# Designing a nanobody against a cytosolic protein from Bacillales

Target, a cytosolic protein from Bacillales: MERMSFLDVKDLLRTFGIFIYTGDAIADCELMEDELKELHQAGLIPDQDLYRFALLTIRKRISDIKQNRRFTR

Starting nanobody, numbered sequentially along its chain: EVQLLESGGGEVQPGGSLRLSCAASGFTFSESLMSWYRQAPGKQREWVSTILNSRIKTYAESVKGRFTISRDNAKNTLYLQMSSLRAEDTAVYYCAAIVVDDSGESVYLYWGQGTLVTVKP

The two are predicted to dock like this:
């Protein structure tokens, strides 16, 4: 499987009618994690690899945002 | 109305190839997560492959390297190219779609009627 981008994760959630936009990038990512976990638990994402890669992509995005905020002080 | 119609199944010798098709209608195909499942006699339905887009495709470990999922959004058609077929691949193959209702509030998993693939022993 090719590496998932953050946009790919957004597109995945959109296939379930999930659109997340709060104005806070970290809050958006945390909500994306919650929705992804709920979909997986409901059996709507049966592929463990798709779920795992999507989750890791969100975590990477959070880490990048936090590093950026540290550097731009 | 959502409709999924599989075709392309049949009998094949071990090591052979088949290409399954799933014609879709009644929803926005290009925006839907599409999957293949299969069910062998006496067994539970199992996930085979999922496609989000041309880059993001996933496969069950048992079929990796032998099966290729693809989609043609202009034709509203999902494909499964199967090669190096084995007796264990004998099953009814189902197309599945994740579809969001018109209100955007409910998510449904739709299934086709299935197409039988038989790999001779």
């Amino acid at each position: 499987m090719e590496r998932m981008s953050f946009l790919d994760v957004k597109d995945l959630l959109r296939t379930f009618g999930i659109f997340i936009y709060t104005g806070d990038a970290i809050a958006d990512c945390e909500l994306m994690e919650d929705e992804l976990k709920e979909l997986h638990q409901a059996g709507l994402i049966p592929d463990q690899d798709l779920y795992r890669f999507a989750l890791l992509t969100i975590r990477k995005r959070i880490s990048d945002i936090k590093q950026n905020r540290r550097f731009t002080r | 109305e959502v409709q999924l119609l599989e075709s392309g199944g049949g009998e094949v010798q071990p090591g052979g190839s088949l290409r399954l098709s799933c014609a879709a209608s009644g929803f926005t195909f290009s925006e839907s997560l599409m999957s293949w499942y299969r069910q062998a006699p006496g067994k539970q339905r199992e996930w085979v492959s999922t496609i989000l887009n041309s880059r993001i495709k996933t496969y069950a470990e048992s079929v990796k390297g032998r099966f290729t999922i693809s989609r043609d959004n202009a034709k509203n058609t999902l494909y499964l190219q199967m090669s190096s077929l084995r007796a264990e691949d004998t099953a009814v193959y189902y197309c599945a779609a994740i579809v969001v209702d018109d209100s955007g509030e409910s998510v449904y998993l739709y299934w086709g009627q299935g197409t039988l693939v038989t790999v001779k022993p």

All structures and binding effects here are predictions drawn from computer-modelled interfaces, not measurements.

## Round 1: L52→Q

What happens when glutamine replaces leucine in the binder's CDR2?

Prediction: Binding is expected to be greatly reduced. L52 packs against target L12. Glutamine still reaches L12 and adds a hydrogen bond to the backbone of target D8, but binder N53 loses its own bond to D8, and binder L33 loses target T15. The new bond apparently cannot repay the disturbance of placing an amide beside a hydrophobic patch.

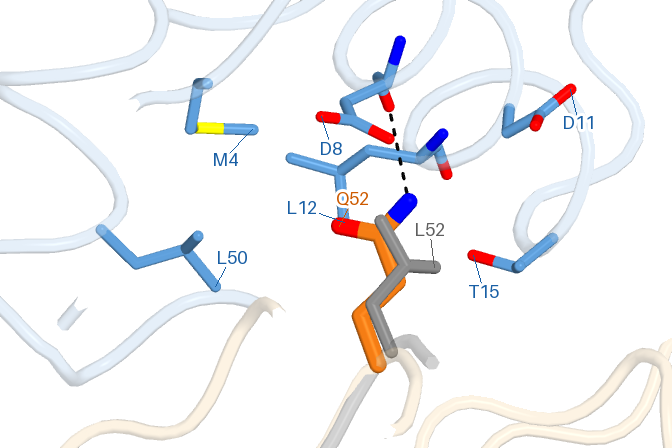
L52→Q near target D8, L12 and T15, with the old side chain gray, the new one orange and target residues blue. Dashes in these pictures mark polar contacts in a single prediction; the description keeps to bonds found in a majority of the models.

## Round 2: L33→Y/I56→L

How does the binder fare with a tyrosine in CDR1 and a differently branched side chain in CDR2?

Prediction: The calculation strongly disfavors the pair. In the incumbent, still the starting design, L33 rests against target L12, T15 and F16, and I56 against target M4 and D8. The variant cannot be placed reliably. Tyrosine may be too bulky for the leucine's niche, though either substitution could be responsible.

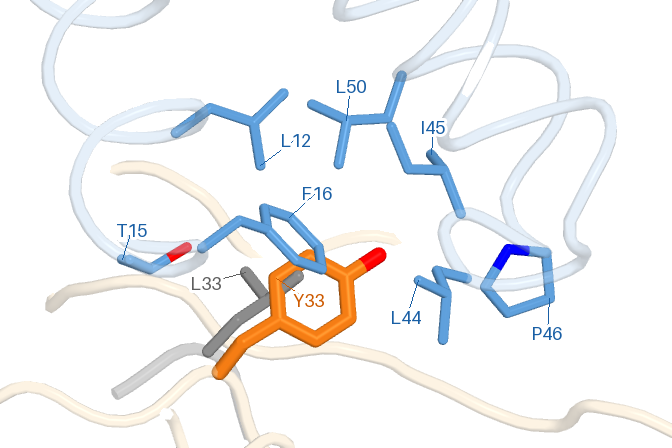
L33→Y, with target residues including L12, T15 and F16.

## Round 3: V99→T/V107→L

What if one CDR3 valine becomes more polar and another grows longer?

Prediction: This variant is predicted to bind more weakly. Binder position 99 has no lasting contact with the target as either valine or threonine, while L107 lies against target F16 as V107 does. These contacts do not explain the decline.

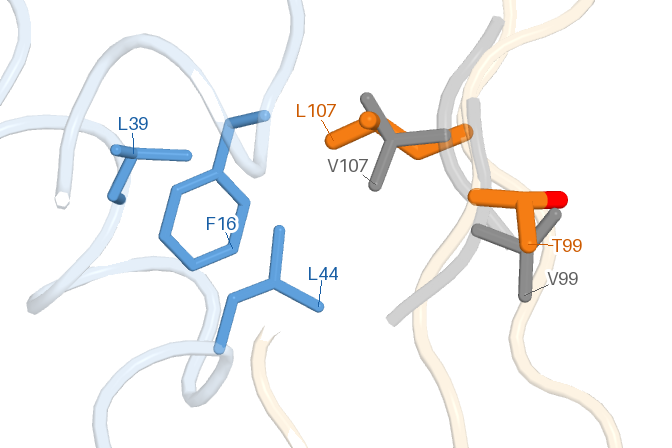
V99→T/V107→L, with target F16, L39 and L44.

## Round 4: G104→Q

Does it matter if a CDR3 glycine acquires a polar side chain?

Prediction: The substitution is predicted to be neutral. G104 only grazes target G17, and glutamine finds no steady partner, which suggests that this position is peripheral. The starting design remains the incumbent.

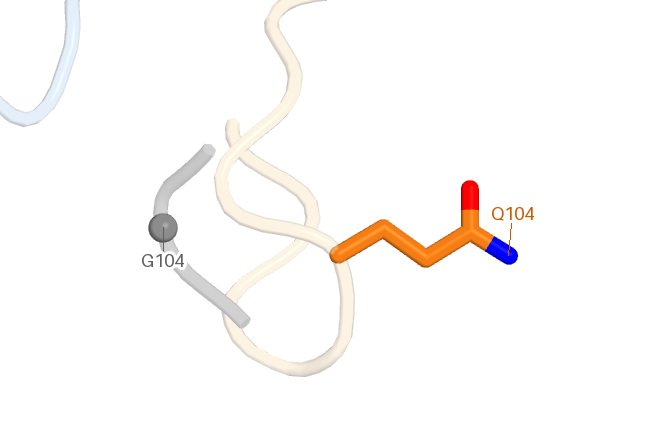
G104→Q, with the old binder overlaid on the new pose and no target residue close enough to draw.

## Round 5: R55→L

What follows from trading a CDR2 arginine for leucine?

Prediction: Binding is reduced in the model. R55 forms a salt bridge with target D8 and packs against target E2, whereas leucine holds no persistent contact. Both target residues are acidic, so the likely cost is the loss of a positive charge on a side chain long enough to reach them.

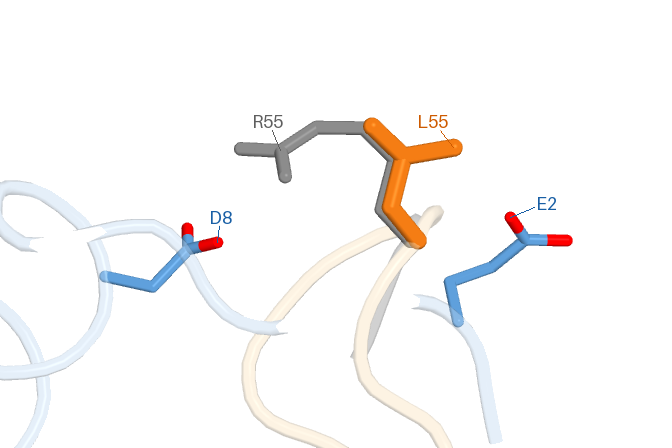
R55→L, with target E2 and D8.

## Round 6: L33→P/N53→H

How do proline in CDR1 and histidine in CDR2 affect the design?

Prediction: By the model, it is far less likely to bind. The incumbent uses L33 to cover target L12, T15 and F16, and N53 to hydrogen-bond with target D8. No dependable arrangement emerges for the variant. Proline could distort the backbone and histidine could misalign the bond, but their effects cannot be separated.

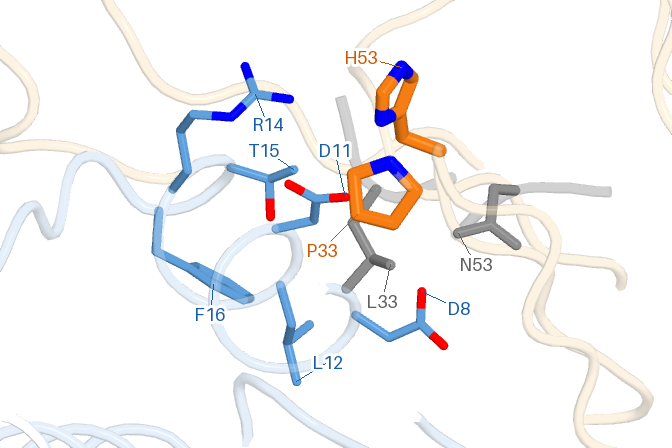
L33→P/N53→H, with target residues including D8, L12, T15 and F16.

## Round 7: S35→Y/V100→A

Suppose a CDR1 serine grows into tyrosine while a CDR3 valine shrinks to alanine: what results?

Prediction: The pair is predicted to be beneficial and becomes the incumbent. S35 makes no steady contact, but Y35 packs against target P46 and hydrogen-bonds to the backbone of target L44. V100 lies against target F16 and G17, whereas A100 merely brushes them and T15.

Tyrosine seems well matched to this target loop, offering a flat ring to the proline and a hydroxyl to the backbone. That is a plausible source of the gain, although neither substitution is tested alone.

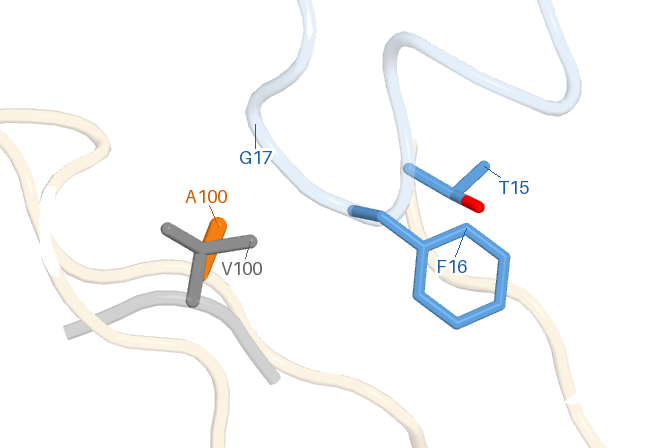
V100→A, with target T15, F16 and G17.

## Round 8: Y35→R/I56→Y

What if that tyrosine becomes arginine and the CDR2 isoleucine becomes tyrosine?

Prediction: Computed binding is sharply reduced. The incumbent's Y35 engages target L44 and P46, and its I56 meets target M1, M4 and D8. The variant's placement is uncertain. A charge may be unwelcome beside the nonpolar loop residues, or a ring may crowd the space that isoleucine fills.

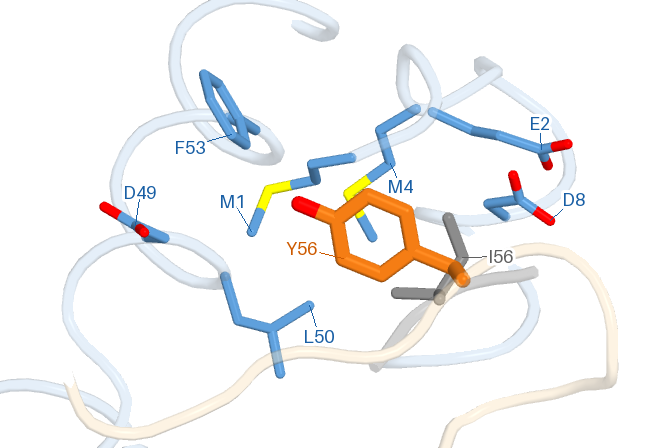
I56→Y, with target residues including M1, M4 and D8.

## Round 9: T58→N

How does an amide compare with a hydroxyl at this CDR2 position?

Prediction: The variant is predicted to bind more tightly and is carried forward as the incumbent. T58 packs against target M1, D47 and L50 and hydrogen-bonds to D47. N58 gives up L50, keeps the rest and adds a hydrogen bond to target D49. Its amide reaches farther and can donate to both aspartates, which probably suits this acidic stretch.

Packing also appears between binder Y37 and target P46, binder T50 and target D47, and binder I98 and target L44, suggesting a closer overall fit.

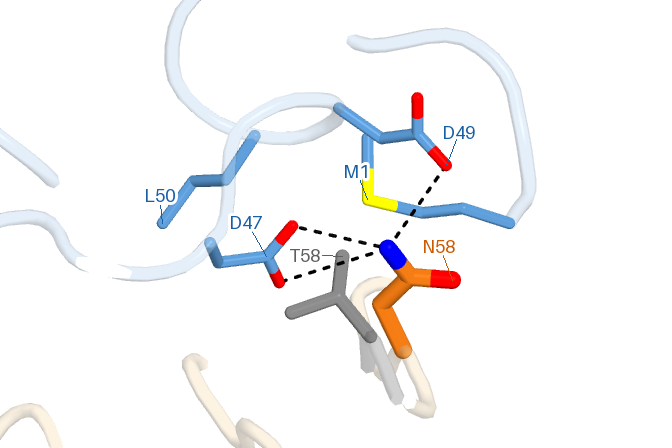
T58→N, with target M1, D47, D49 and L50.

## Round 10: L33→H/R55→Y

What is the effect of placing polar aromatic rings in both CDR1 and CDR2?

Prediction: The combination is predicted to be highly deleterious. In the incumbent, R55 forms salt bridges with both E2 and D8 of the target, and L33 covers target L12, T15 and F16. The model finds no convincing complex for the variant. Tyrosine lacks the positive charge and histidine is more polar than leucine, so both may contribute.

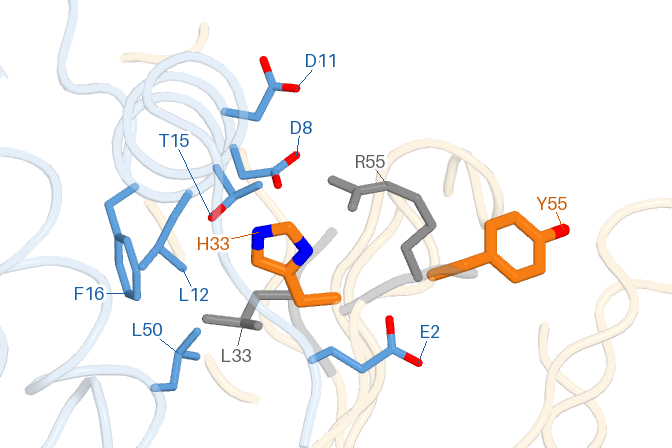
L33→H/R55→Y, with target residues including E2, D8, L12 and F16.

## Round 11: R55→A/N58→I

How does the binder respond when two CDR2 side chains turn nonpolar?

Prediction: It is expected to bind much more weakly. Alanine cannot reproduce the salt bridges from R55 to target E2 and D8, nor can an isoleucine side chain replace the hydrogen bonds from N58 to target D47 and D49. With no trustworthy structure for the variant, the inference is that both acidic patches lose their partners.

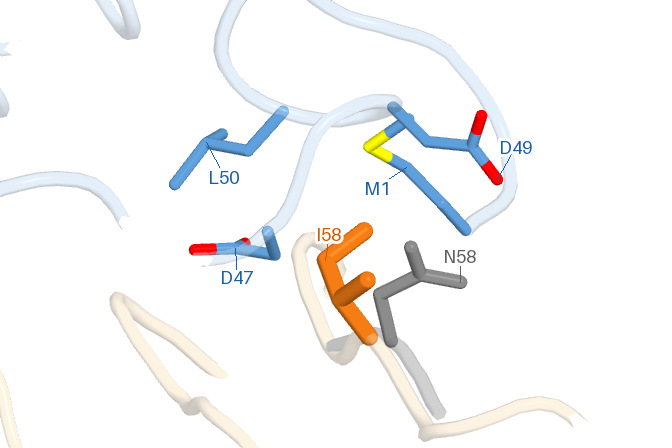
N58→I, with target M1, D47, D49 and L50.

## Round 12: T50→K/R55→V

What happens if CDR2 gains a positive charge at one position and gives one up at another?

Prediction: This exchange is heavily disfavored by the calculation. The incumbent's T50 packs against and hydrogen-bonds to target D47, while R55 pairs with target E2 and D8. The variant has no well-defined binding mode. Lysine might seem a natural partner for D47, but it may be too long here, or the loss of R55 may overwhelm any benefit.

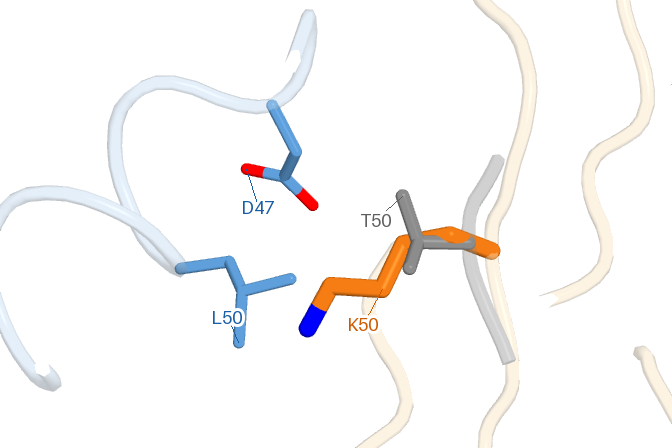
T50→K, with target D47 and L50.

## Round 13: I98→L/A100→M

How does CDR3 fare with two different hydrophobic side chains?

Prediction: Modelled binding is greatly reduced. I98 touches both F16 and L44 of the target, but L98 keeps only F16. M100 packs against target G17, which alanine only skims. Elsewhere, binder T50 loses its hold on target D47, and packing against target E2 passes from binder I56 to R55. The fit seems to loosen well beyond CDR3, though which substitution causes this is unresolved.

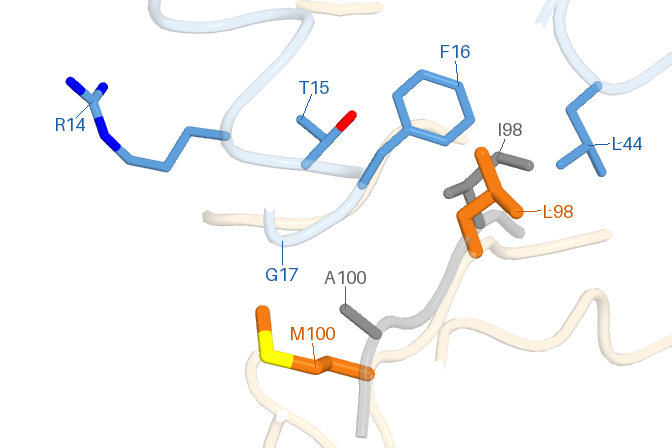
I98→L/A100→M, with target residues including F16, G17 and L44.

## Round 14: Y35→W

What does a larger aromatic ring do at this CDR1 position?

Prediction: Tryptophan is disfavored by the calculation. It keeps the packing against target P46 and adds target L50, but the hydrogen bond to the backbone of target L44 disappears, as does the contact between binder I98 and L44. Tyrosine's shape and hydroxyl appear to be worth more than extra ring surface.

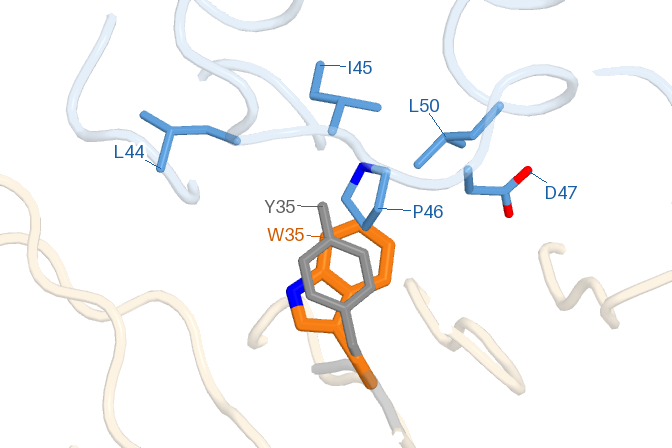
Y35→W, with target residues including L44, P46 and L50.

## Round 15: S32→T

Does adding a methyl group to a CDR1 serine make a difference?

Prediction: Computed binding is essentially unchanged, and the incumbent stays. Serine and threonine both make only glancing contact with target T15, so the methyl group seems to have little to grip or collide with.

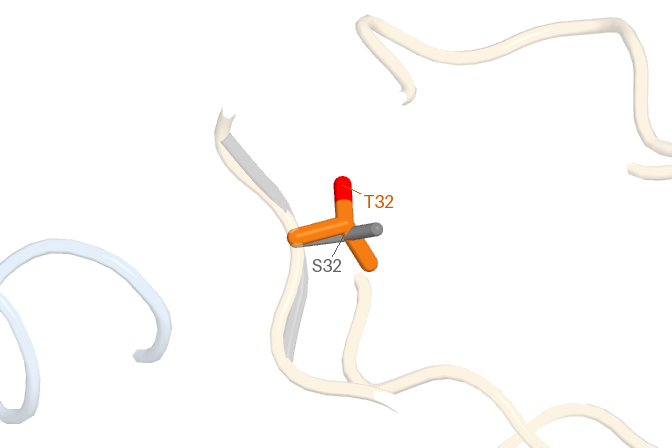
S32→T, with no target residue near enough to be drawn.

## Round 16: Y35→P

What if proline takes the place of the CDR1 tyrosine?

Prediction: The substitution is predicted to be severely deleterious. Where Y35 engages target L44 and P46, proline makes no lasting contact. Binder T50 also loses its hydrogen bond to target D47, and binder I98 loses target L44. The penalty exceeds tryptophan's, plausibly because the ring packing goes along with the hydroxyl, and proline may also strain the backbone.

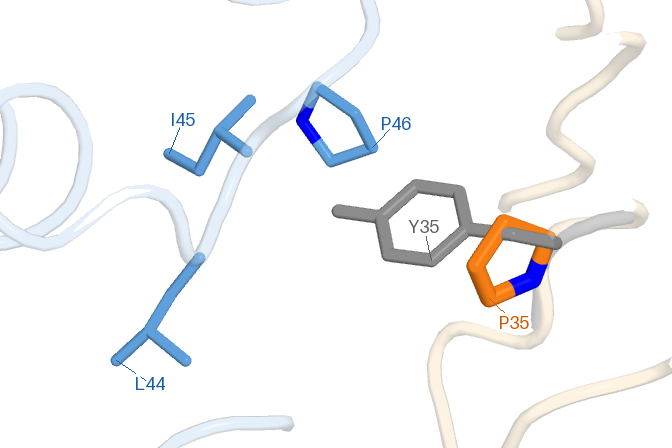
Y35→P, with target L44, I45 and P46.

## Round 17: L52→R/N58→R

How do two additional arginines in CDR2 change the outlook?

Prediction: The model makes binding much less likely. In the incumbent, L52 meets target L12 and N58 meets target M1, D47 and D49. The variant docks differently: R52 forms a salt bridge with target E35, while R58 pairs with target E30 and D34 and touches L31. The arginines may fit the original site poorly, and salt bridges elsewhere apparently do not compensate.

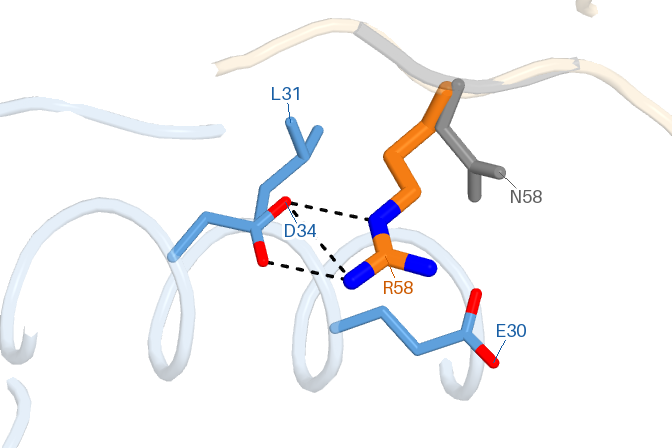
N58→R, with target E30, L31 and D34 and the old binder overlaid on the new pose.

## Round 18: L33→R/I56→L

What comes of arginine in CDR1 together with leucine in CDR2?

Prediction: Far weaker binding is expected. The incumbent's L33 sits against target L12, T15 and F16, and its I56 against target E2, M4 and D8. The variant cannot be positioned with confidence. Burying a charge on that largely nonpolar patch is probably costly, but I56→L, also present in round 2, may share the blame.

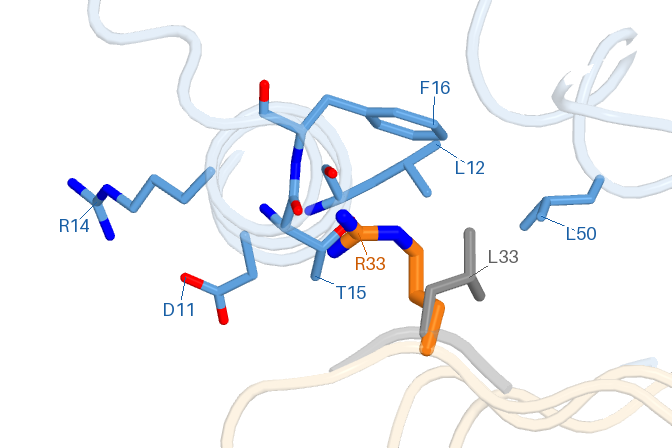
L33→R near target L12, T15 and F16, with the variant overlaid on the earlier design's pose.

## The final design

The overall best is the round 9 design, carrying S35→Y/T58→N/V100→A. It is predicted to bind far more tightly than the starting nanobody, and its interface is modelled with confidence.

Final sequence: EVQLLESGGGEVQPGGSLRLSCAASGFTFSESLMYWYRQAPGKQREWVSTILNSRIKNYAESVKGRFTISRDNAKNTLYLQMSSLRAEDTAVYYCAAIVADDSGESVYLYWGQGTLVTVKP

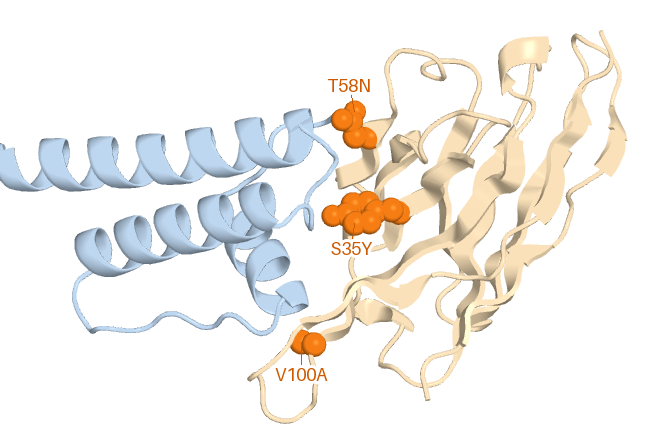
The final complex, with the target pale blue, the binder pale orange and side chains that differ from the start as orange spheres.

## What this target wants from a binder

Over target L12, T15 and F16, the predictions favor moderately sized aliphatic side chains: binder L33, L52, I98 and V107, with I98 also reaching target L44. Beside target L44 and P46, they favor tyrosine at binder position 35, which combines ring packing with a bond to the backbone. Framework residues Y37 and W47 add packing against target P46.

The acidic patches call for well-placed polar partners. The model favors binder R55 for target E2 and D8, with I56 packing alongside, and compact hydrogen-bond donors for the other patch: binder T50 for target D47, and binder N58 for target D47 and D49.

The predictions argue against removing the binder's charge at 55, putting glutamine at 52, or exchanging Y35 for tryptophan or proline. Every variant that replaces L33 or introduces arginine or lysine is also strongly disfavored, although each carries a second substitution. The substitutions tried at peripheral binder positions 32 and 104 make little predicted difference.